A phenylalanine lies on one strand of this site, with a tyrosine, an isoleucine and several lysines on the strands around it and a loop alongside. The site belongs to a T9SS C-terminal target domain-containing protein from Ignavibacteria, and the sequence here may be a single domain of it.

Target: MNSIFQWFEGGLAVDDENSFAVNDYKLSQNYPNPFNPVTVISYQVPVKGFITLKVYDIIGREVQTLVNEEKAAGKYEIHFDASSLSSGVYFYKILSENYSDIKKMVFLK

Starting design, an 89-residue minibinder: SNEEVEVTLKVTQKGKEFTFNLPVPKDMTQEDKEDVILDLFKQVFKANENLPEPEKLSKEEVQEMFLKALALLLKVFAKLEKEAKEKNQ

The two are predicted to dock like this:
Amino acid sequence: MNSIFQWFEGGLAVDDENSFAVNDYKLSQNYPNPFNPVTVISYQVPVKGFITLKVYDIIGREVQTLVNEEKAAGKYEIHFDASSLSSGVYFYKILSENYSDIKKMVFLK
Amino acid sequence: SNEEVEVTLKVTQKGKEFTFNLPVPKDMTQEDKEDVILDLFKQVFKANENLPEPEKLSKEEVQEMFLKALALLLKVFAKLEKEAKEKNQ
């Protein structure tokens, strides 16, 4: 009986990566970067809410909307295909009611 | 030794004056330039986010403000690159 409790307590300690319960917003650096022509953009949402994720060129022109909807709490990955775009630097921006972040990615065709 | 200068950019959009302060390396790589432009982009969006709702800029006005500030920043980059080249000669 004692070893069963110890095993369960060990399992609870492993919940430090409880990304299952996602504790904060995050916009991750895309991978690969530089990329050609597809990259993965990852983000986290800690509570249900409306999310936008948009791509801009280096002169600030909006070139694509990747997310524009309500998302449940969780971790997400978006495949971004730049095959119709010019090689260059792009920015991607996440926006919610309580969080925003912007990162840089480099498309090398 | 990547010495920096503090750059102040001032632009007017929709009758309001906006000021952006950026640390800029004197001896810039292309990646340094891209990162400074990203910093400016972040500051422009933050400036609009901080406006009261009736004063919010449209996305077109935000892009226009960014382009004005970017044009000034590119002039700064050209000046600093010229100064760096003259030092190396």
């Amino acid at each position: 009986m004692n070893s069963i409790f110890q095993w369960f307590e060990g399992g609870l300690a492993v919940d430090d990566e409880n990304s299952f319960a996602v504790n904060d917003y995050k916009l991750s650096q895309n991978y690969p970067n530089p990329f050609n022509p597809v990259t993965v953009i990852s983000y986290q949402v800690p509570v249900k809410g409306f999310i936008t994720l948009k791509v801009y060129d280096i002169i600030g022109r909006e070139v694509q909307t990747l997310v524009n909807e309500e998302k449940a709490a969780g971790k997400y990955e978006i495949h971004f295909d730049a095959s119709s775009l010019s090689s260059g630097v792009y920015f991607y921006k996440i926006l919610s009611e309580n969080y925003s972040d912007i990162k840089k990615m480099v498309f090398l065709k | 030794s990547n010495e920096e200068v503090e750059v102040t950019l001032k632009v007017t959009q929709k009758g309001k004056e906006f000021t952006f302060n950026l640390p800029v390396p004197k001896d810039m790589t292309q990646e340094d330039k891209e990162d400074v432009i990203l910093d400016l982009f972040k500051q422009v969006f933050k400036a609009n986010e901080n406006l009261p709702e009736p004063e919010k800029l449209s996305k077109e006005e935000v892009q226009e403000m960014f382009l004005k500030a970017l044009a000034l920043l590119l002039k700064v980059f050209a000046k600093l690159e010229k100064e760096a080249k003259e030092k190396n000669q």

No binder here has been made or assayed, so all structures and outcomes are computed predictions.

That phenylalanine is the target's F91. The binder's first helix (positions 31 to 49 below) crosses it and the neighbouring strands, while the second (positions 59 onward) follows the target loop from I58 to E62. Each mutant is built from the incumbent, the best design so far, and compared with it. Mutations are always in the binder.

## Mutant 1: position 65

M to L at position 65 ranks about level with the starting design, which stays the incumbent. Neither side chain keeps in contact with the target, so the swap has little to act on.

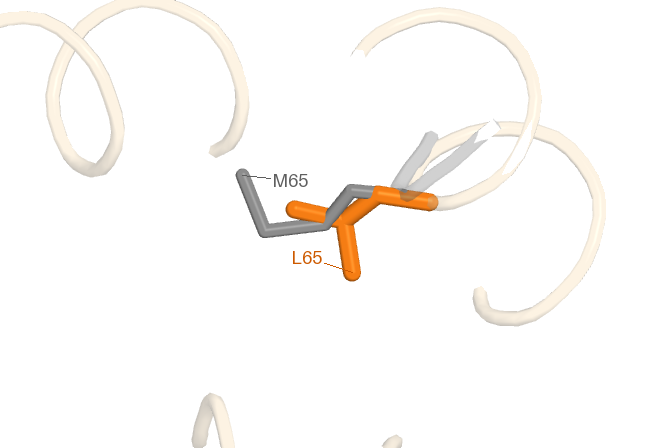
M to L at position 65, with no target residue near enough to draw; close-ups show old side chains in gray, new ones in orange and target residues in blue. Here and below, any dashes link polar atoms that lie close in one sampled model; the text counts only contacts that most of the models share.

## Mutant 2: positions 41 and 59

F to A at position 41 with K to E at position 59 ranks far lower, and no reliable complex emerges. Alanine removes a ring that rests against the target's Y56, G60, F91 and I102. Glutamate puts a negative charge where lysine paired with target E62. Either loss could be responsible.

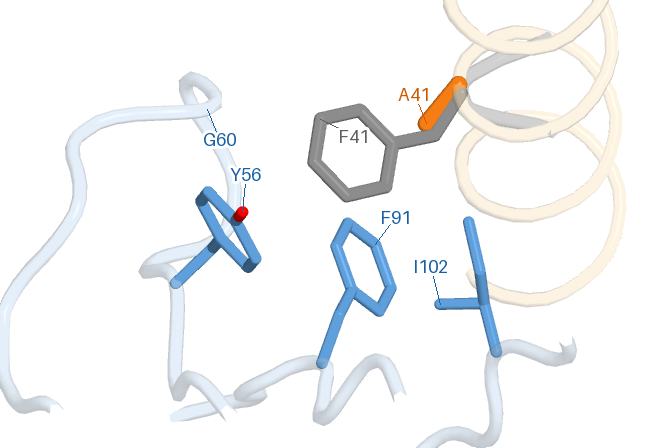
F to A at position 41, overlaid on the earlier pose with target Y56, G60, F91 and I102.

## Mutant 3: position 70

L to I at position 70 is predicted to weaken binding. Leucine reaches the target's I59, while isoleucine, which branches closer to the backbone, loses steady contact. A new contact between binder F45 and target I102 apparently does not compensate.

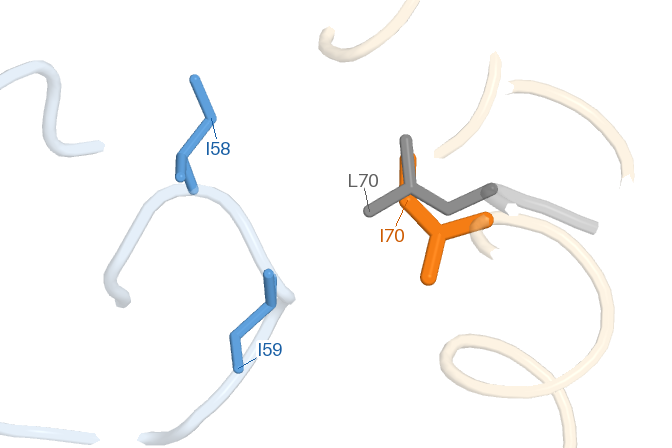
L to I at position 70, beside target I58 and I59.

## Mutant 4: positions 37 and 41

With I to L at position 37 and F to Q at position 41, the mutant scores far below the incumbent. Its placement on the target is uncertain. Both original residues touch target F91, and a polar glutamine seems ill suited to that greasy surface, though the leucine may share the blame.

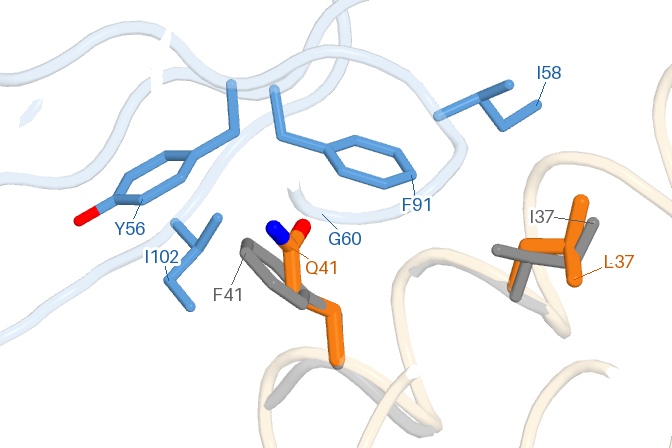
I to L at position 37 and F to Q at position 41, overlaid on the earlier pose with target Y56, I58, G60, F91 and I102.

## Mutant 5: positions 31 and 38

E to A at position 31 plus L to Y at position 38 is expected to reduce affinity. The binder's E31 only grazed target K104. Tyrosine keeps leucine's contacts with target F91 and I102, reaches K103 and K104, and hydrogen-bonds to the I102 backbone. However, binder E34 loses its salt bridge to K104 and binder I37 leaves F91, suggesting that the larger ring displaces its neighbours.

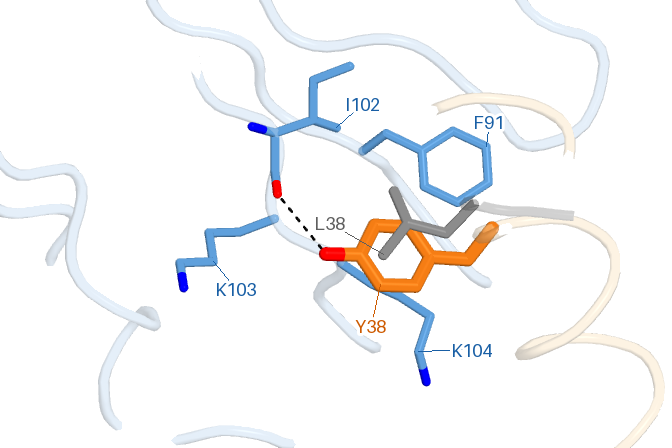
L to Y at position 38, among target F91, I102, K103 and K104.

## Mutant 6: position 34

E to W at position 34 ranks far lower, with no dependable binding arrangement. Glutamate lies against the target's V89 and K104 and forms a salt bridge with the lysine. Tryptophan cannot supply that charge and may also be too bulky.

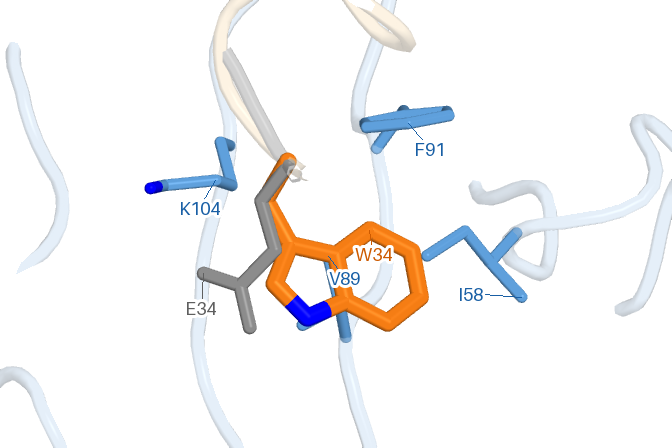
E to W at position 34, overlaid on the earlier pose with target I58, V89, F91 and K104.

## Mutant 7: positions 38 and 59

Pairing L to Y at position 38 with K to R at position 59 is predicted to weaken binding greatly. The complex is too uncertain for its contacts to be read. Arginine retains the charge that suits target E62, so crowding by tyrosine is a plausible cause, but this mutant cannot separate the two.

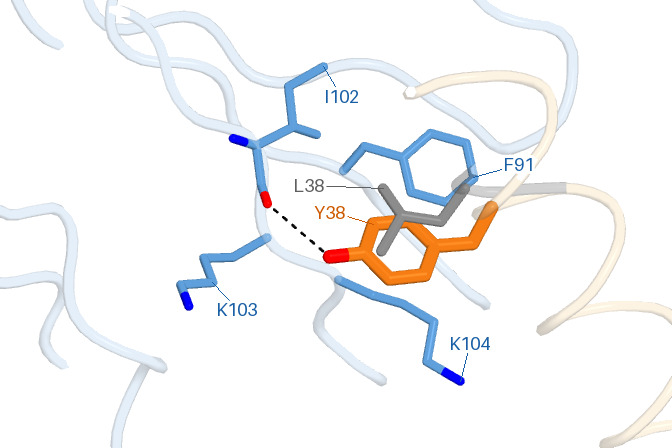
L to Y at position 38, with target F91, I102, K103 and K104.

## Mutant 8: positions 63 and 70

Q to T at position 63 and L to F at position 70 together score far below the incumbent, and the binder finds no convincing placement. Glutamine lay along the target's G60 and R61, and leucine met I59. A shorter residue at one spot and a larger one at the other may spoil the fit to the loop.

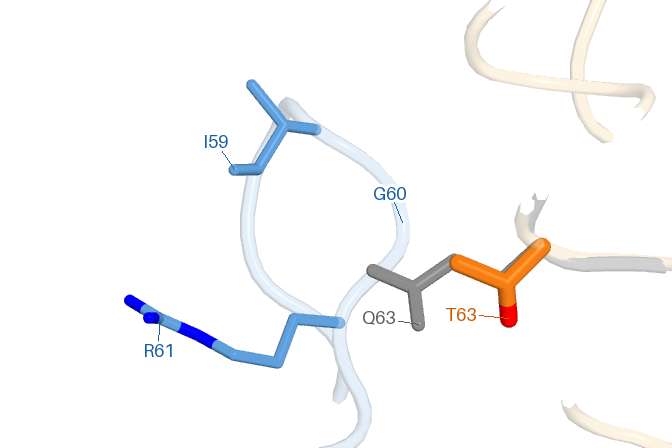
Q to T at position 63, overlaid on the earlier pose with target I59, G60 and R61.

## Mutant 9: position 45

F to N at position 45 is expected to reduce affinity sharply, and the modelled docking becomes unreliable. Phenylalanine leans on the target's Y56 and K93. The smaller asparagine probably cannot replace that broad, flat surface.

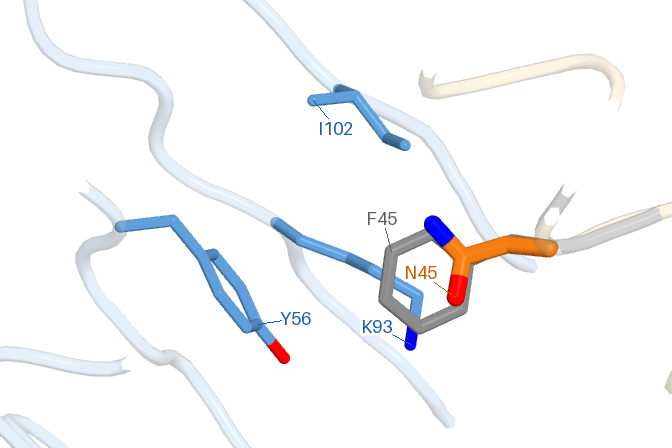
F to N at position 45, overlaid on the earlier pose with target Y56, K93 and I102.

## Mutant 10: positions 66 and 72

F to Y at position 66 with L to K at position 72 is predicted to strengthen binding, and both mutations enter the incumbent. Tyrosine keeps the ring against target I59 and G60, adds contact with I58 and hydrogen-bonds to its backbone. Binder Q63 also gains a hydrogen bond to the I59 backbone. Position 72 stays off the target, making tyrosine the likelier contributor, though it is not tested alone.

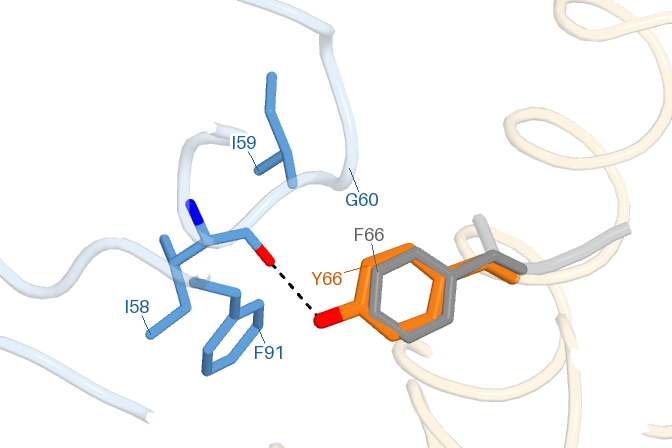
F to Y at position 66, near target I58, I59, G60 and F91.

## Mutant 11: position 83

For E to K at position 83, predicted affinity is essentially unchanged, and the incumbent stands. Neither residue engages the target, which probably explains why even a charge reversal goes unnoticed.

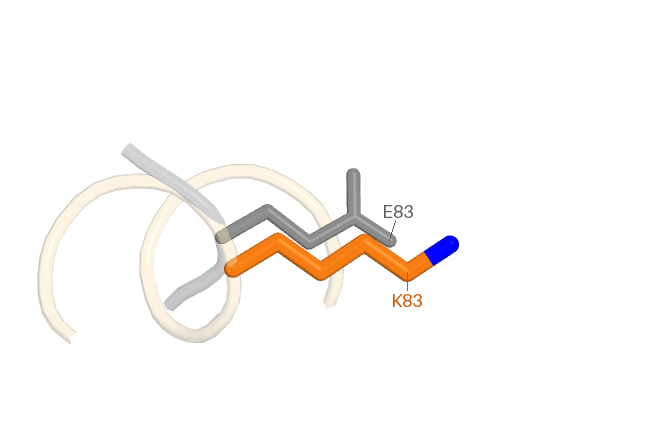
E to K at position 83, with no target residue within drawing range.

## Mutant 12: positions 63 and 87

Q to R at position 63 plus K to A at position 87 ranks higher, and both are carried forward. Arginine preserves glutamine's hydrogen bond to the target's I59 backbone and its contacts with G60 and R61, while bringing a like charge near R61. Position 87 has no lasting target contact before or after. These contacts do not explain the gain.

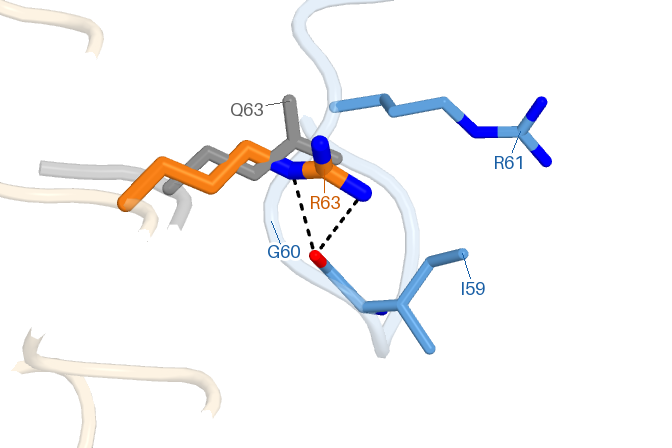
Q to R at position 63, alongside target I59, G60 and R61.

## Mutant 13: position 37

I to W at position 37 scores below the incumbent. Isoleucine touches both I58 and F91 of the target, whereas tryptophan keeps only I58, perhaps because it is too large to settle between them. Binder L38 picks up target K104, to no net benefit.

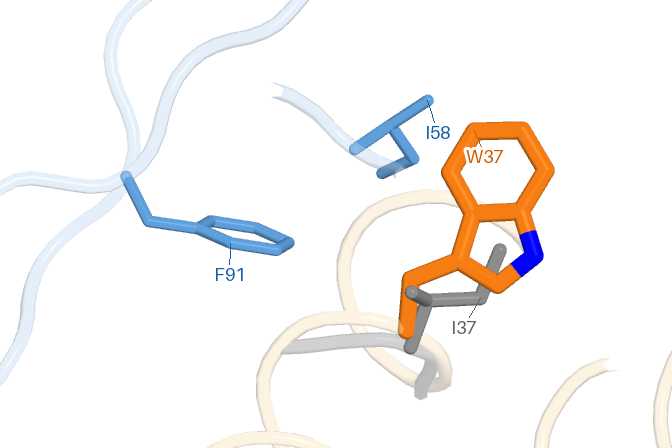
I to W at position 37, with target I58 and F91.

## Mutant 14: positions 31 and 42

A large drop in affinity is expected from E to Y at position 31 with K to L at position 42. Position 31 still just brushes target K104, and position 42 still meets I102, so the contacts leave the drop unexplained. Both mutations remove a charge, which may matter.

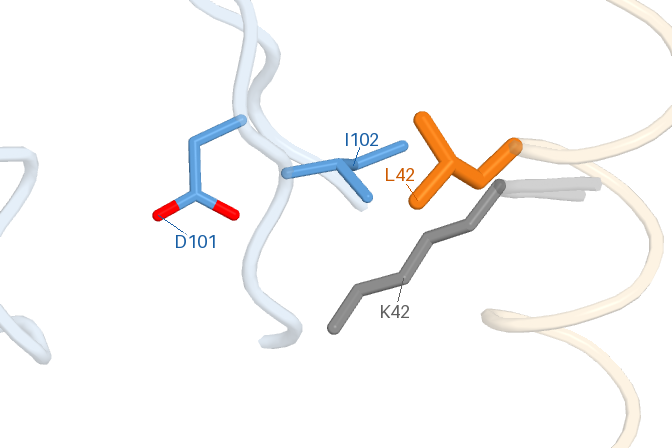
K to L at position 42, next to target D101 and I102.

## Mutant 15: positions 41 and 70

F to I at position 41 with L to M at position 70 ranks far lower. Isoleucine holds on to target F91 but loses Y56 and I102, suggesting that hydrophobicity without the ring's reach is insufficient. Methionine only skims target I58, as leucine does in this incumbent. The mutant loses despite gains elsewhere, including a salt bridge from binder E49 to target K93.

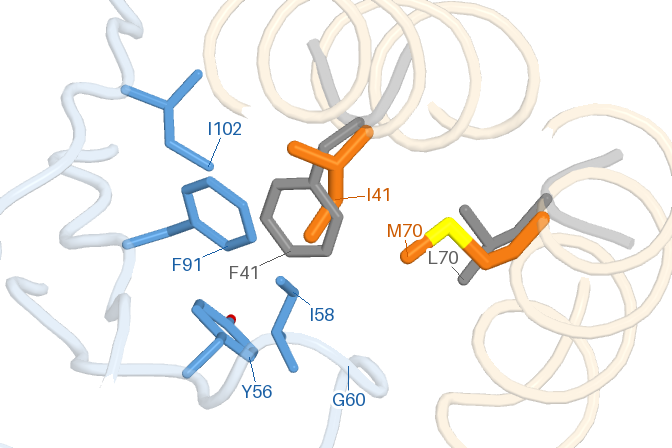
F to I at position 41 and L to M at position 70, with target Y56, I58, G60, F91 and I102.

## Mutant 16: positions 38 and 41

Combining L to A at position 38 with F to Q at position 41 is predicted to weaken binding severely, leaving no trustworthy complex. Both original side chains cover the target's F91 and I102. Shrinking one and making the other polar probably strips away much of the hydrophobic centre.

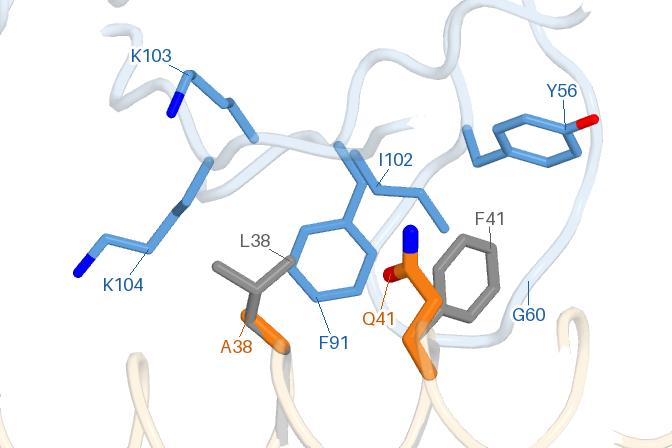
L to A at position 38 and F to Q at position 41, overlaid on the earlier pose with target Y56, G60, F91, I102, K103 and K104.

## Mutant 17: positions 31 and 38

E to D at position 31 and L to V at position 38 score far below the incumbent. Aspartate gains a salt bridge to target K104, and binder K46 gains a hydrogen bond to target S100. The shorter valine keeps F91 and touches K104 but gives up I102 and K103. The new polar contacts seem a poor exchange for leucine's fit.

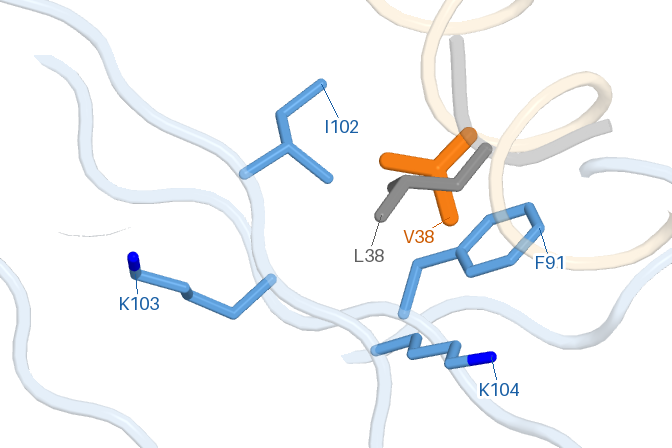
L to V at position 38, among target F91, I102, K103 and K104.

## Mutant 18: position 45

F to H at position 45 is expected to enhance affinity, and this mutant becomes the incumbent. Histidine retains the contacts with target Y56, K93 and I102 and adds a hydrogen bond to K93, while binder E49 forms a salt bridge with the same lysine. Given the earlier asparagine result, polarity seems to help here when it comes on a ring.

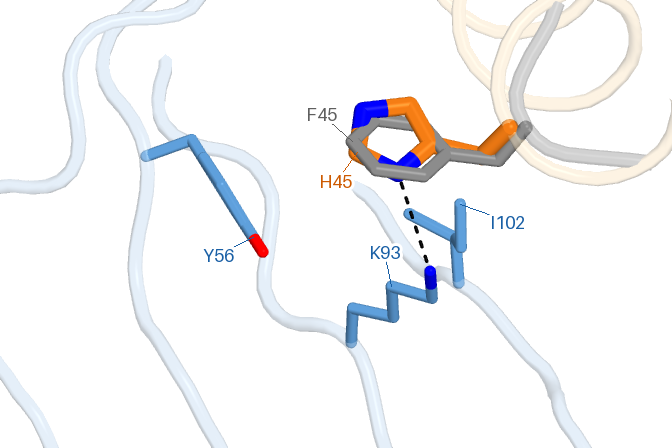
F to H at position 45, with target Y56, K93 and I102.

## Mutant 19: positions 38 and 66

With L to A at position 38 and Y to F at position 66, the design ranks far lower. Alanine touches target F91 but no longer I102 or K103. Phenylalanine, lacking the hydroxyl, loses both the backbone hydrogen bond and the contact with target I58. Either could matter, and gains elsewhere, such as a salt bridge from binder K42 to target D101, do not make up the difference.

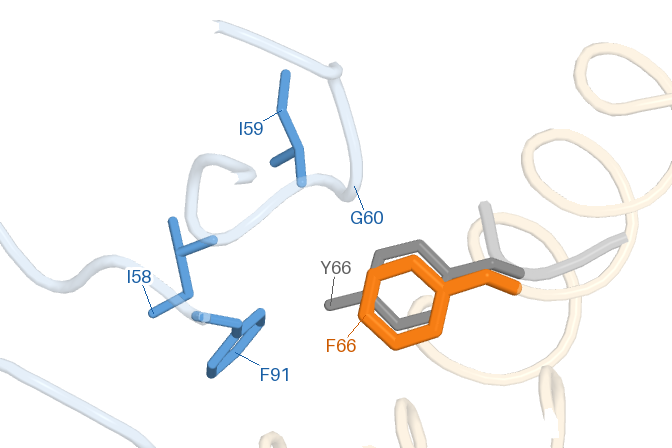
Y to F at position 66, near target I58, I59, G60 and F91.

## What this target wants

The best design is mutant 18, which ranks far above the start and has a confidently predicted interface. It carries F to H at position 45, Q to R at 63, F to Y at 66, L to K at 72 and K to A at 87.

Final design: SNEEVEVTLKVTQKGKEFTFNLPVPKDMTQEDKEDVILDLFKQVHKANENLPEPEKLSKEEVREMYLKALAKLLKVFAKLEKEAKEANQ

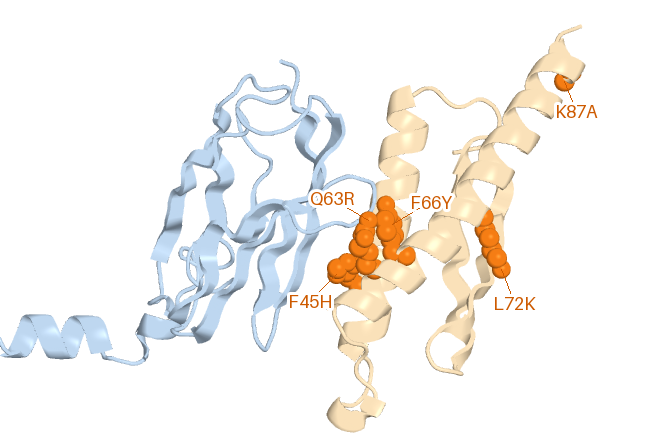
The whole final complex, with the target pale blue, the binder pale orange and side chains that differ from the start as orange spheres.

The predictions favor a closely fitted hydrophobic centre over target F91 and I102: isoleucine at binder position 37, leucine at 38 and phenylalanine at 41. Every mutant altering these ranks lower, although only the tryptophan at 37 is tested alone.

Around that centre, they favor partners for the target's lysines. Binder E34 and D35 pair with K104, while H45 and E49 engage K93. Along the target loop, they favor Y66 and a long polar residue such as R63, both hydrogen-bonding to the backbone, with binder L67 against I59, K59 paired with E62, and leucine retained at 70.

The predictions argue against tryptophan at 34 or 37, losing the ring at 41 or 45, and resizing L38, even when new polar contacts appear in return. Mutations away from the interface, at 65 and 83, make little predicted difference.